Substitutions in a minibinder designed against Vibrio mannose-6-phosphate isomerase

The starting design was a 65-residue minibinder of three helices, modelled against a largely helical surface of Vibrio mannose-6-phosphate isomerase. None of the binders described here was made or assayed, so all structures and effects on binding are computed predictions.

Target sequence, which may represent a single domain: MDSLTFQIARCQHWLTQHALPRWQKTLSSQNGIFAEGLLSDGQEFSDGLLRFRVQPRQVYVFAHATELELIDGRTQVFSAIEQGFKHFGSPSSGYRFALCESNDSKSVAINLYEQAFALLGFAWHYKLAADEHSLHSMEAIYQRISAYLWDTAKGGFF

Starting binder sequence: DDDDDDDDDSRAFRRAVRARFGEGSERAEWLIDVDDDLRRNDDDGDDDDDDVKLILRSVLDVLLS

Computed backbone of the complex, before any changes:
């Protein structure tokens, strides 16, 4: 038996038995949204704030693990992109910082970092699903990012 | 004189995008624009923008891998 192959398999089993299942359990089948966080004992954590950036991060994790053939995370990825993201916004309107009951100005703000994470999520969704709508959504999101990052380079209104 | 390496990398990237998504495709143009924007703004001193630029580079890598 190849010792390196055995150690890789043990590491992969630890990932599939501990890390991925704990986060997978937080995914709501009703709305496609992952929990804000987990406590050290595995319980879900929330202080009434559910940040958007958590969602594309989980999409990346499950999509990448699927590409590596460690799990079949397609259900999680598709549910998050097709249902979960829509609770936070859209490619054309931008994705809000977070969901919270108060809908205060911080939670509804359209921040650059959230849009970049949305792009990453859609990129991984496209890689798994070959869905051209994801690629079109990414272009719309980039137009917003581009305007924010390099607006002086694009020139002004004539 | 090291500008030749940058020019070669940009040309290779454009070729890869066009091979993956088709020449003249509207999809290819916006990806090339992202790479051009990243290269043109590489020496910008704004630290907050650096994290976004890294994410954008990762997006390109994912789509072309």
């Amino acid at each position: 038996m190849d010792s390196l192959t055995f150690q890789i398999a043990r590491c992969q089993h630890w990932l599939t038995q501990h890390a991925l299942p704990r986060w997978q359990k937080t995914l709501s089948s009703q709305n496609g949204i992952f929990a804000e966080g987990l406590l050290s004992d595995g319980q879900e954590f929330s202080d009434g704030l559910l940040r958007f950036r958590v969602q594309p991060r989980q999409v990346y994790v499950f999509a990448h693990a699927t590409e590596l053939e460690l799990i079949d995370g397609r259900t999680q990825v598709f549910s998050a992109i097709e249902q979960g993201f829509k609770h936070f916004g859209s490619p054309s309107s931008g994705y809000r910082f977070a969901l919270c009951e108060s809908n205060d100005s911080k939670s509804v703000a359209i921040n650059l970092y959230e849009q970049a994470f949305a792009l990453l999520g859609f990129a991984w969704h496209y890689k798994l699903a070959a869905d051209e709508h994801s690629l079109h959504s990414m272009e719309a999101i980039y137009q917003r990012i581009s305007a924010y990052l390099w607006d002086t380079a694009k020139g002004g209104f004539f | 004189d090291d500008d030749d390496d940058d020019d070669d990398d940009s040309r290779a990237f454009r070729r890869a995008v066009r091979a993956r998504f088709g020449e003249g495709s509207e999809r290819a143009e916006w990806l090339i624009d992202v790479d051009d924007d990243l290269r043109r703004n590489d020496d910008d001193g704004d630290d907050d923008d650096d994290d976004v630029k890294l994410i954008l580079r990762s997006v390109l890598d994912v789509l072309l891998s």

The binder met the target mainly through its second and third helices. In helix 3, Val52, Ile55, Val59, Val62 and Leu63 followed the target surface running from Leu112 to Lys127, while Leu56 reached the target's Tyr142 and Ile145. In helix 2, Trp30 lay against the target's Met138, Glu139 and Tyr142, Asp37 was hydrogen-bonded to Tyr142 and Trp150, and Arg27 formed a salt bridge with Glu132. From helix 1, Phe21 touched the target's Tyr126 and Leu135. Each mutant was built on, and compared with, the best design up to that point, termed the baseline.

1. Asn41→Lys with Ser65→Asp likely gave a poorer binder than the baseline. Lys41, in helix 2, rested against the target's Trp150 as the asparagine had. At the binder's C-terminus, Ser65 had hydrogen-bonded to the target's Lys127, whereas Asp65 only grazed it despite their opposite charges. The lost bonding may explain the decline, although the added charge at position 41 could have contributed. Neither substitution was kept.

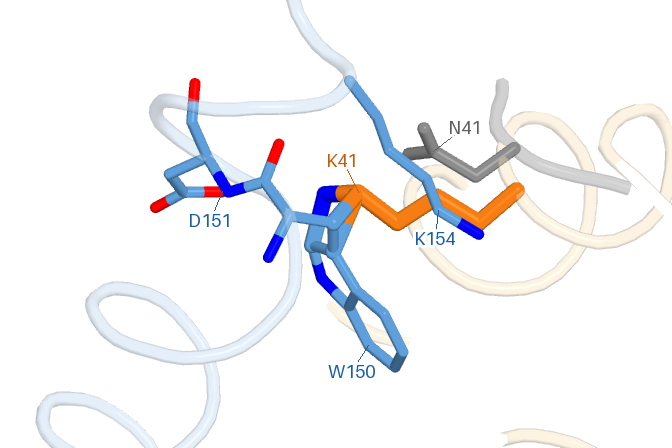
Asn41→Lys beside the target's Trp150, Asp151 and Lys154, with the old side chain in gray, the new one in orange and target residues in blue. Here and below, any dashes link polar atoms that lie close in one sampled model; the text goes by what most predictions agree on, which may be fewer bonds.

2. Set against the baseline, the mutant carrying Arg27→Ala and Ser65→Arg was about equal in predicted binding. Ala27 gave up the salt bridge to the target's Glu132 and scarcely reached Leu135. Arg65 formed a salt bridge with the target's Glu67, lay against Trp124 and retained a backbone hydrogen bond with Lys127, but brought its positive charge near that lysine. Gains and losses may have cancelled, or these contacts may have counted for little. The baseline was unchanged.

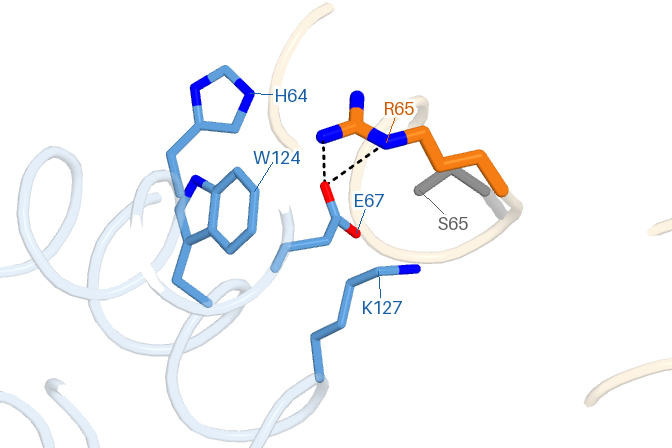
Ser65→Arg with the target's His64, Glu67, Trp124 and Lys127.

3. Put simply, Ile55→Leu and Leu63→Tyr were predicted to make the binder hold the target far less tightly. The mutant could not be placed reliably, so its contacts were unknown. In the baseline, Ile55 lay on the target's Ala116 and Phe117, and Leu63 sat among Ala123, Tyr126 and Met138. A larger, hydroxyl-bearing ring may have fitted that mostly nonpolar site poorly, though the altered branching at position 55 could also have mattered. Both substitutions were discarded.

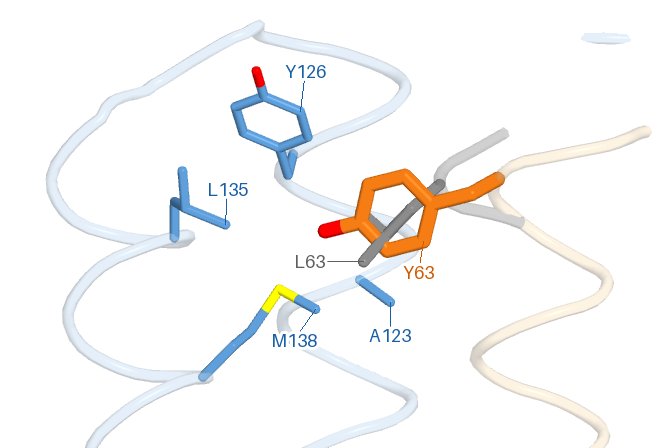
Leu63→Tyr among the target's Ala123, Tyr126, Leu135 and Met138.

4. With Ile55→Tyr and Val62→Tyr, computed affinity for the target decreased sharply. No dependable binding arrangement emerged. Both helix 3 residues had faced target alanines, Ile55 at Ala116 and Val62 at Ala123, with Val62 also touching Trp124 and Lys127. Small residues let helices approach closely, so a tyrosine at either position might have forced them apart. The mutant was set aside.

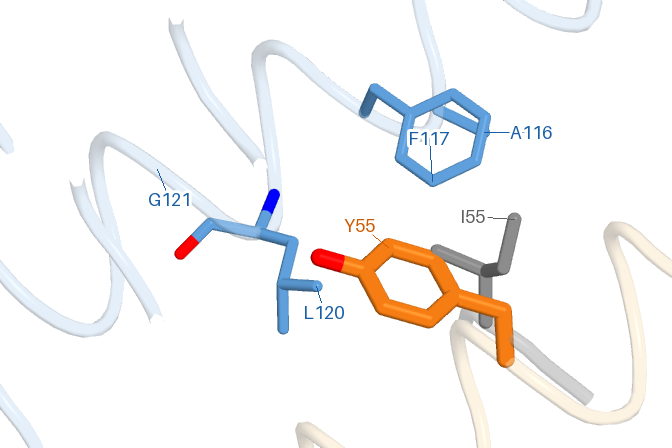
Ile55→Tyr, superposed on the baseline pose, with the target's Ala116, Phe117, Leu120 and Gly121.

5. Lys53→Leu and Leu56→Met were modelled together and appeared to impair binding severely. The position of the binder became uncertain. In helix 3 of the baseline, Lys53 had rested on the target's Trp150, and Leu56 on Tyr142 and Ile145. Both replacements were hydrophobic, so nonpolar character alone seemed insufficient here, but the old contacts did not reveal which was responsible. Neither was retained.

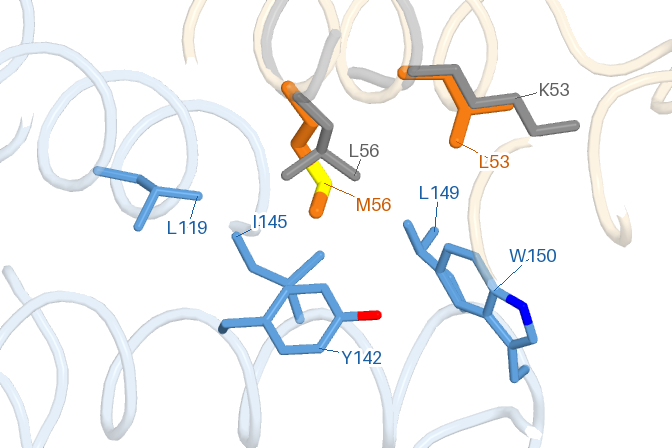
Leu56→Met and Lys53→Leu near the target's Leu119, Tyr142, Ile145, Leu149 and Trp150.

6. Trp30→Ser with Leu56→Phe seemed, in the model, to diminish affinity greatly. No trustworthy complex was obtained. Serine could hardly have replaced the broad indole surface that Trp30 presented to the target's Met138, Glu139 and Tyr142, while phenylalanine may have crowded the space that Leu56 occupied beside Tyr142. Either effect might have sufficed, and the baseline stood.

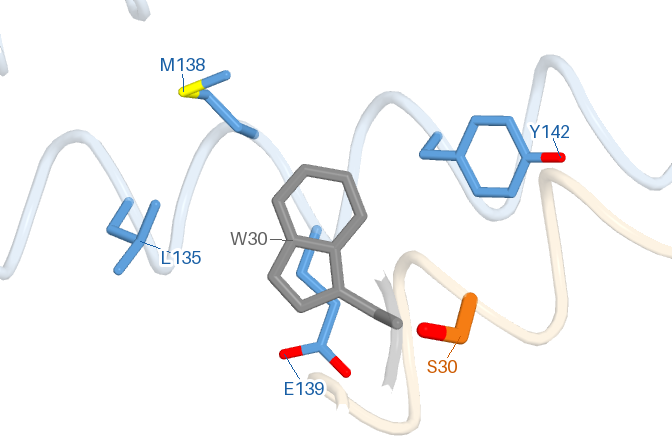
Trp30→Ser, overlaid on the baseline pose, with the target's Leu135, Met138, Glu139 and Tyr142.

7. Trp30→Leu and Leu63→Tyr likely produced a far poorer binder than the baseline. Its placement was unresolved. Both original residues had touched the target's Met138, and the mutant shrank one while enlarging the other. Leucine preserved hydrophobicity at position 30 but not the flat aromatic face. Since Tyr63 had also appeared in mutant 3, the loss could not be assigned to Leu30 alone. The pair was dropped.

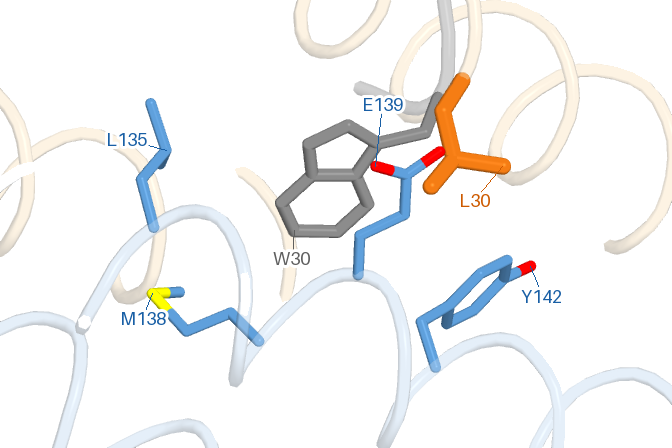
Trp30→Leu, overlaid on the baseline pose, beside the target's Leu135, Met138, Glu139 and Tyr142.

8. Compared with the baseline, the mutant bearing Asp37→Glu and Ile55→Val was roughly level in predicted binding. The longer Glu37 lost the hydrogen bonds to the target's Tyr142 and Trp150 and lay instead against Gly156 and Phe157. Val55 kept Ala116 and Phe117 and added Leu120, suggesting that a smaller β-branched residue suited this site. Elsewhere, the binder's Arg27 gained a salt bridge to Glu139, while its Phe21, Asn41 and Asp49 lost contact with Tyr126, Trp150 and Leu149, respectively. The substitutions were not adopted.

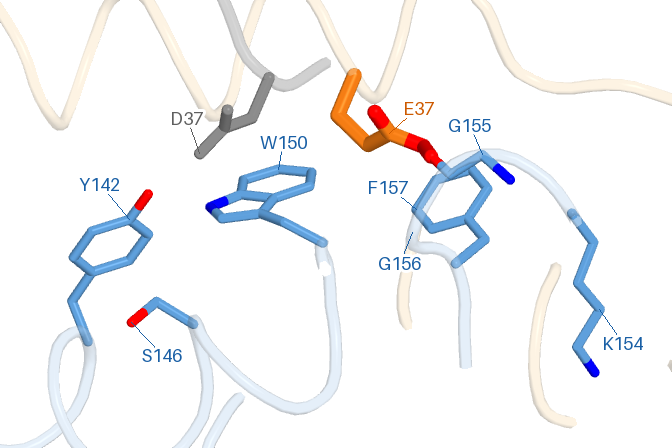
Asp37→Glu with the target's Tyr142, Ser146, Trp150 and the stretch from Lys154 to Phe157.

9. In short, Trp30→Val with Asp49→Asn was expected to loosen the binder's grip substantially. The model gave no credible orientation. Asp49, in the loop before helix 3, had touched the target's Leu149, and asparagine preserved its size, whereas valine removed most of the tryptophan's surface. Every replacement of Trp30 had now accompanied a large predicted loss, which implicated the indole, although none was made alone. The baseline was retained.

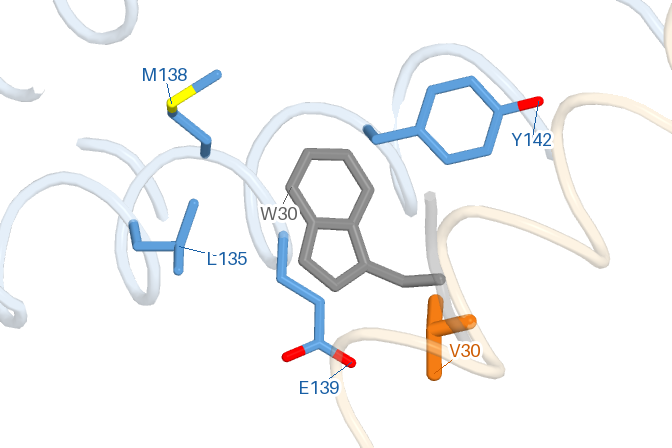
Trp30→Val, superposed on the baseline pose, with the target's Leu135, Met138, Glu139 and Tyr142.

10. With Asp37→Gln and Asp51→Glu, predicted affinity for the target increased. Gln37 stayed against the target's Trp150 without the aspartate's hydrogen bonds, and the binder's Asp33 now bonded to Tyr142. Glu51, in helix 3, kept its contact with the target's Tyr113 and added a hydrogen bond, plausibly through its longer reach. The binder's Arg27 gained a salt bridge to Glu139, Leu56 moved from Tyr142 and Ile145 to Leu149, and Asp49 left Leu149. A neutral amide may have suited the aromatic surroundings of position 37, but the two effects were not separated. This mutant became the baseline.

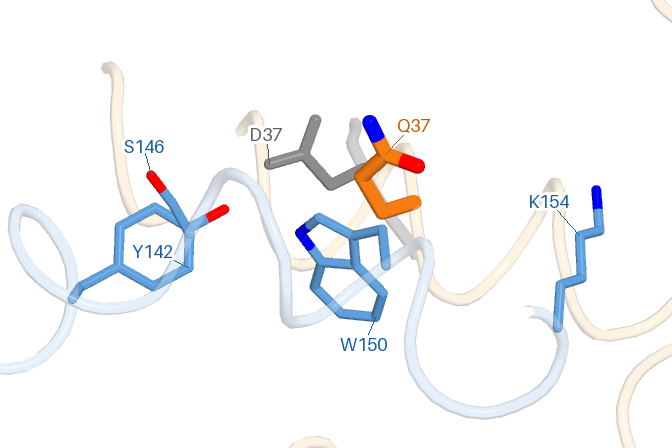
Asp37→Gln beside the target's Tyr142, Ser146, Trp150 and Lys154.

11. The combination of Arg27→Leu, Leu38→Ala and Val59→Ala appeared to weaken modelled binding drastically. Leu27 still touched the target's Leu135 but could not form salt bridges with Glu132 and Glu139. Ala38 lost Trp150, and Ala59 kept Leu120 but lost Leu119. The binder shifted, moving its Trp30 from Glu139 to Leu119 and its Glu26 near the similarly charged Glu139. Because mutant 2 had tolerated removal of Arg27, the two hydrophobic truncations were the likelier cause. None was carried forward.

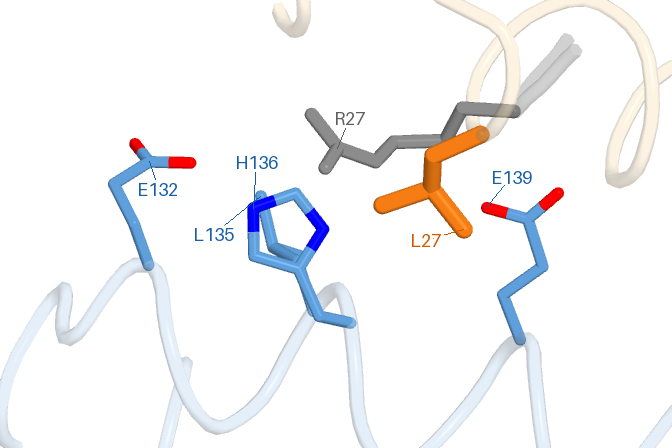
Arg27→Leu with the target's Glu132, Leu135, His136 and Glu139.

12. Ser10→Ala, Val34→Met and Asp49→His together seemed to enhance computed affinity. Position 10, in helix 1, had no lasting contact with the target in either form. Met34 lay against the target's Tyr142, as valine had, and added a backbone-mediated hydrogen bond with it. His49 restored the loop's contact with the target's Leu149, a nonpolar partner perhaps better suited to a ring than to a carboxylate. The binder's Ile-sized gap was not otherwise resolved by these contacts: Val52 replaced Leu56 against Leu149, and Asp33 settled against Tyr142, while Arg27 lost its bridge to Glu139 and Glu26 approached that like-charged residue. No single substitution could be credited, and all three entered the baseline.

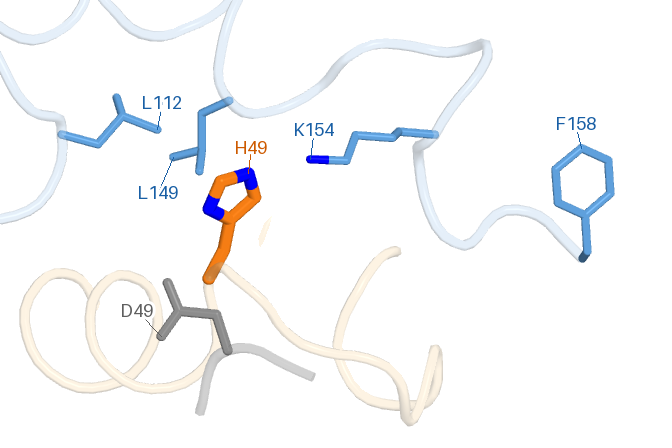
Asp49→His near the target's Leu112, Leu149, Lys154 and Phe158.

13. Arg27→Ala with Val52→Ile likely yielded a better binder than the baseline. Ala27 surrendered the salt bridge to the target's Glu132 but remained against Leu135. Ile52 touched the same target residues as valine, namely Leu112, Tyr113 and Leu149, and its extra carbon may have filled that site more fully. The binder's Glu51 regained its hydrogen bond to Tyr113, while Ile55 lost contact with that ring. The salt bridge thus appeared dispensable, though the contacts did not clearly explain the gain. Both substitutions were kept in the new baseline.

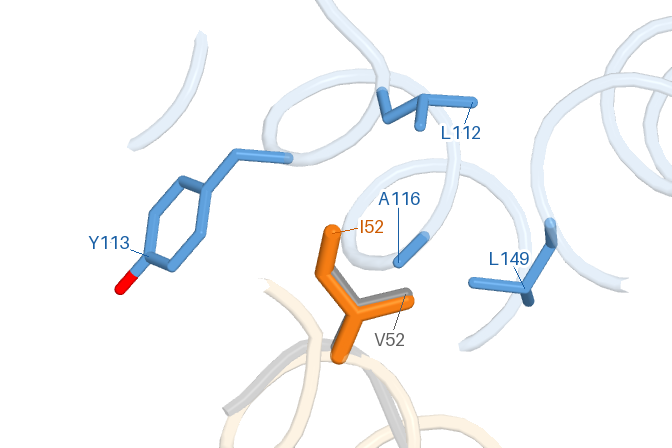
Val52→Ile among the target's Leu112, Tyr113, Ala116 and Leu149.

14. Relative to the baseline, the mutant with Asp7→Ser and Gly45→Asp was about the same in predicted binding. Neither position, one in helix 1 and the other in a loop, engaged the target consistently before or after substitution. Moving a negative charge between sites away from the interface presumably mattered little. The baseline was not replaced.

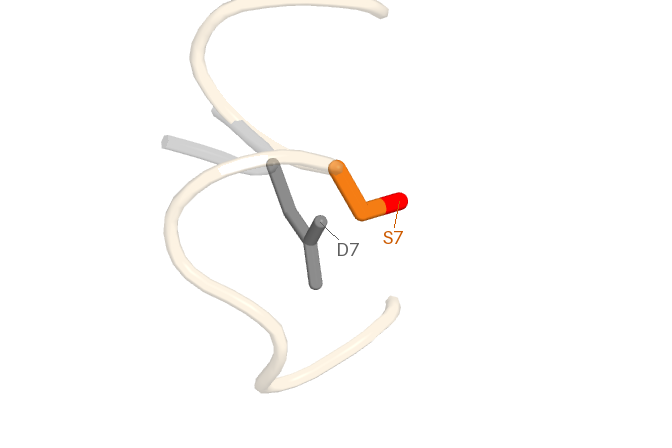
Asp7→Ser, with no target residue near enough to be drawn.

15. Glu51→Lys and Val62→Ala were predicted to leave the binder holding the target much as before. Lys51 lost the hydrogen bond to the target's Tyr113 but still lay against it, suggesting that this bond was not essential. Ala62 retained Trp124 and a backbone hydrogen bond with Lys127, while giving up nonpolar contact with Ala123 and Lys127. The binder's Ile55 gained Tyr113, and Leu56 took over Leu149 from His49 and Ile52, which may have compensated. Neither substitution was taken forward.

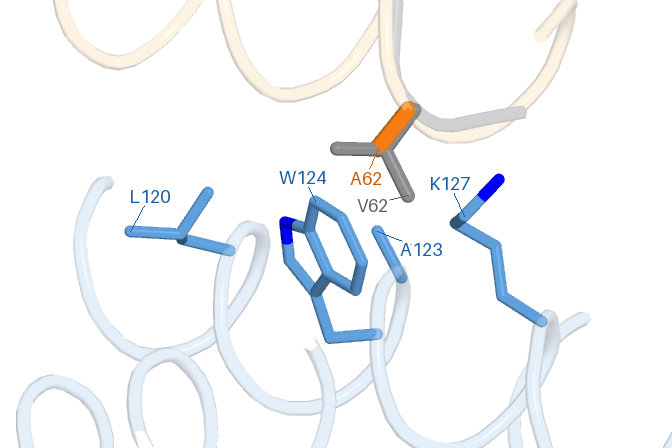
Val62→Ala beside the target's Leu120, Ala123, Trp124 and Lys127.

16. With Glu29→Lys and Ile52→Val, modelled affinity was essentially maintained. Position 29, in helix 2, stayed clear of the target. Val52 kept the target's Leu112 and Tyr113 but no longer reached Leu149, and the binder's Leu56 exchanged Trp150 for Ile145. Unless the charge reversal masked a loss, isoleucine offered little over valine, which cautioned against crediting it alone for mutant 13. The baseline remained in place.

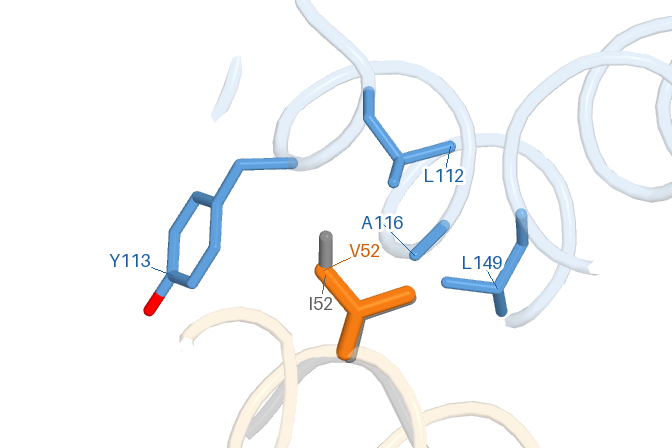
Ile52→Val with the target's Leu112, Tyr113, Ala116 and Leu149.

17. Gln37→Leu and Leu38→Trp, modelled together, appeared to impair binding. Leu37 extended its contacts from the target's Trp150 to Tyr142 and Leu149, and the binder's Asp33 gained hydrogen bonds with Tyr142, Ser146 and Trp150. However, Trp38 lost the leucine's contact with Trp150, as did the binder's Asn41 and Leu56, and Ile52 left Leu149. Disturbed packing around Trp150 may have outweighed the new interactions. The mutant was rejected.

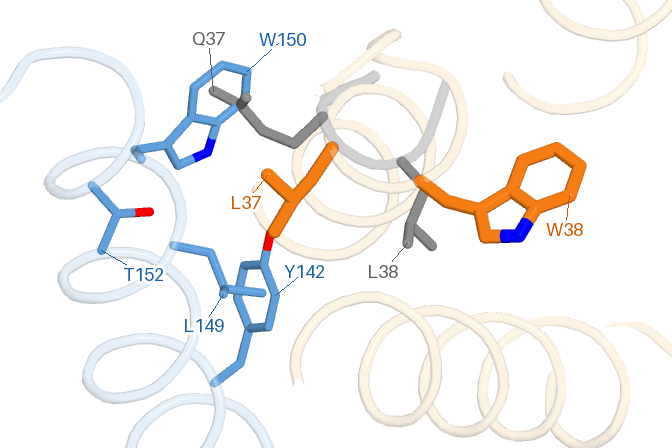
Gln37→Leu and Leu38→Trp near the target's Tyr142, Leu149, Trp150 and Thr152.

The best design overall was mutant 13, which carried Ser10→Ala, Arg27→Ala, Val34→Met, Asp37→Gln, Asp49→His, Asp51→Glu and Val52→Ile. It was predicted to bind far better than the starting design, and its interface was modelled with confidence.

Final binder sequence: DDDDDDDDDARAFRRAVRARFGEGSEAAEWLIDMDDQLRRNDDDGDDDHDEIKLILRSVLDVLLS

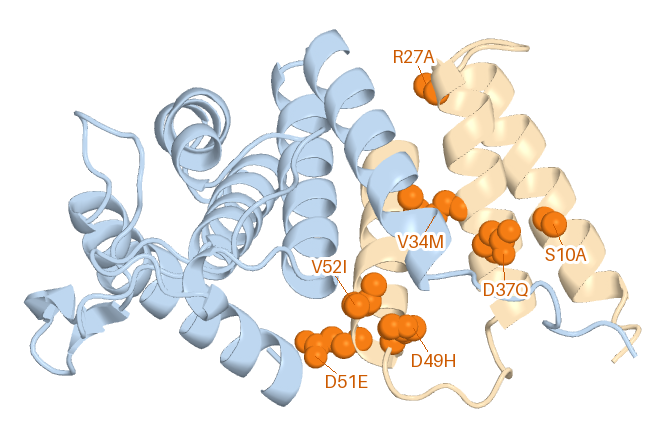
The whole final complex, with the target in pale blue, the binder in pale orange and side chains that differ from the start as orange spheres.

Taken together, the predictions favored a closely fitted hydrophobic interface, although substitutions were always combined and individual roles remained inferences. On helix 3, they favored isoleucine or valine at binder positions 52 and 55, facing the target's Leu112, Tyr113, Ala116 and Phe117, along with Leu56, Val59 against Leu119 and Leu120, a small residue at 62, and Leu63 beside Met138. On helix 2, they favored the large aromatic Trp30 over the target's Met138 to Tyr142, Met34 against Tyr142, and Gln37 and Leu38 against Trp150. At the margins, the binder's His49 suited the target's Leu149, a long glutamate or lysine at 51 suited Tyr113, and a residue at 65 able to hydrogen-bond with Lys127 seemed helpful, whereas position 27 needed no salt bridge. The changes to avoid, on these predictions, were shrinking Trp30 or Val59, replacing Leu38 or Leu56, and introducing aromatic bulk at positions 55, 62 or 63.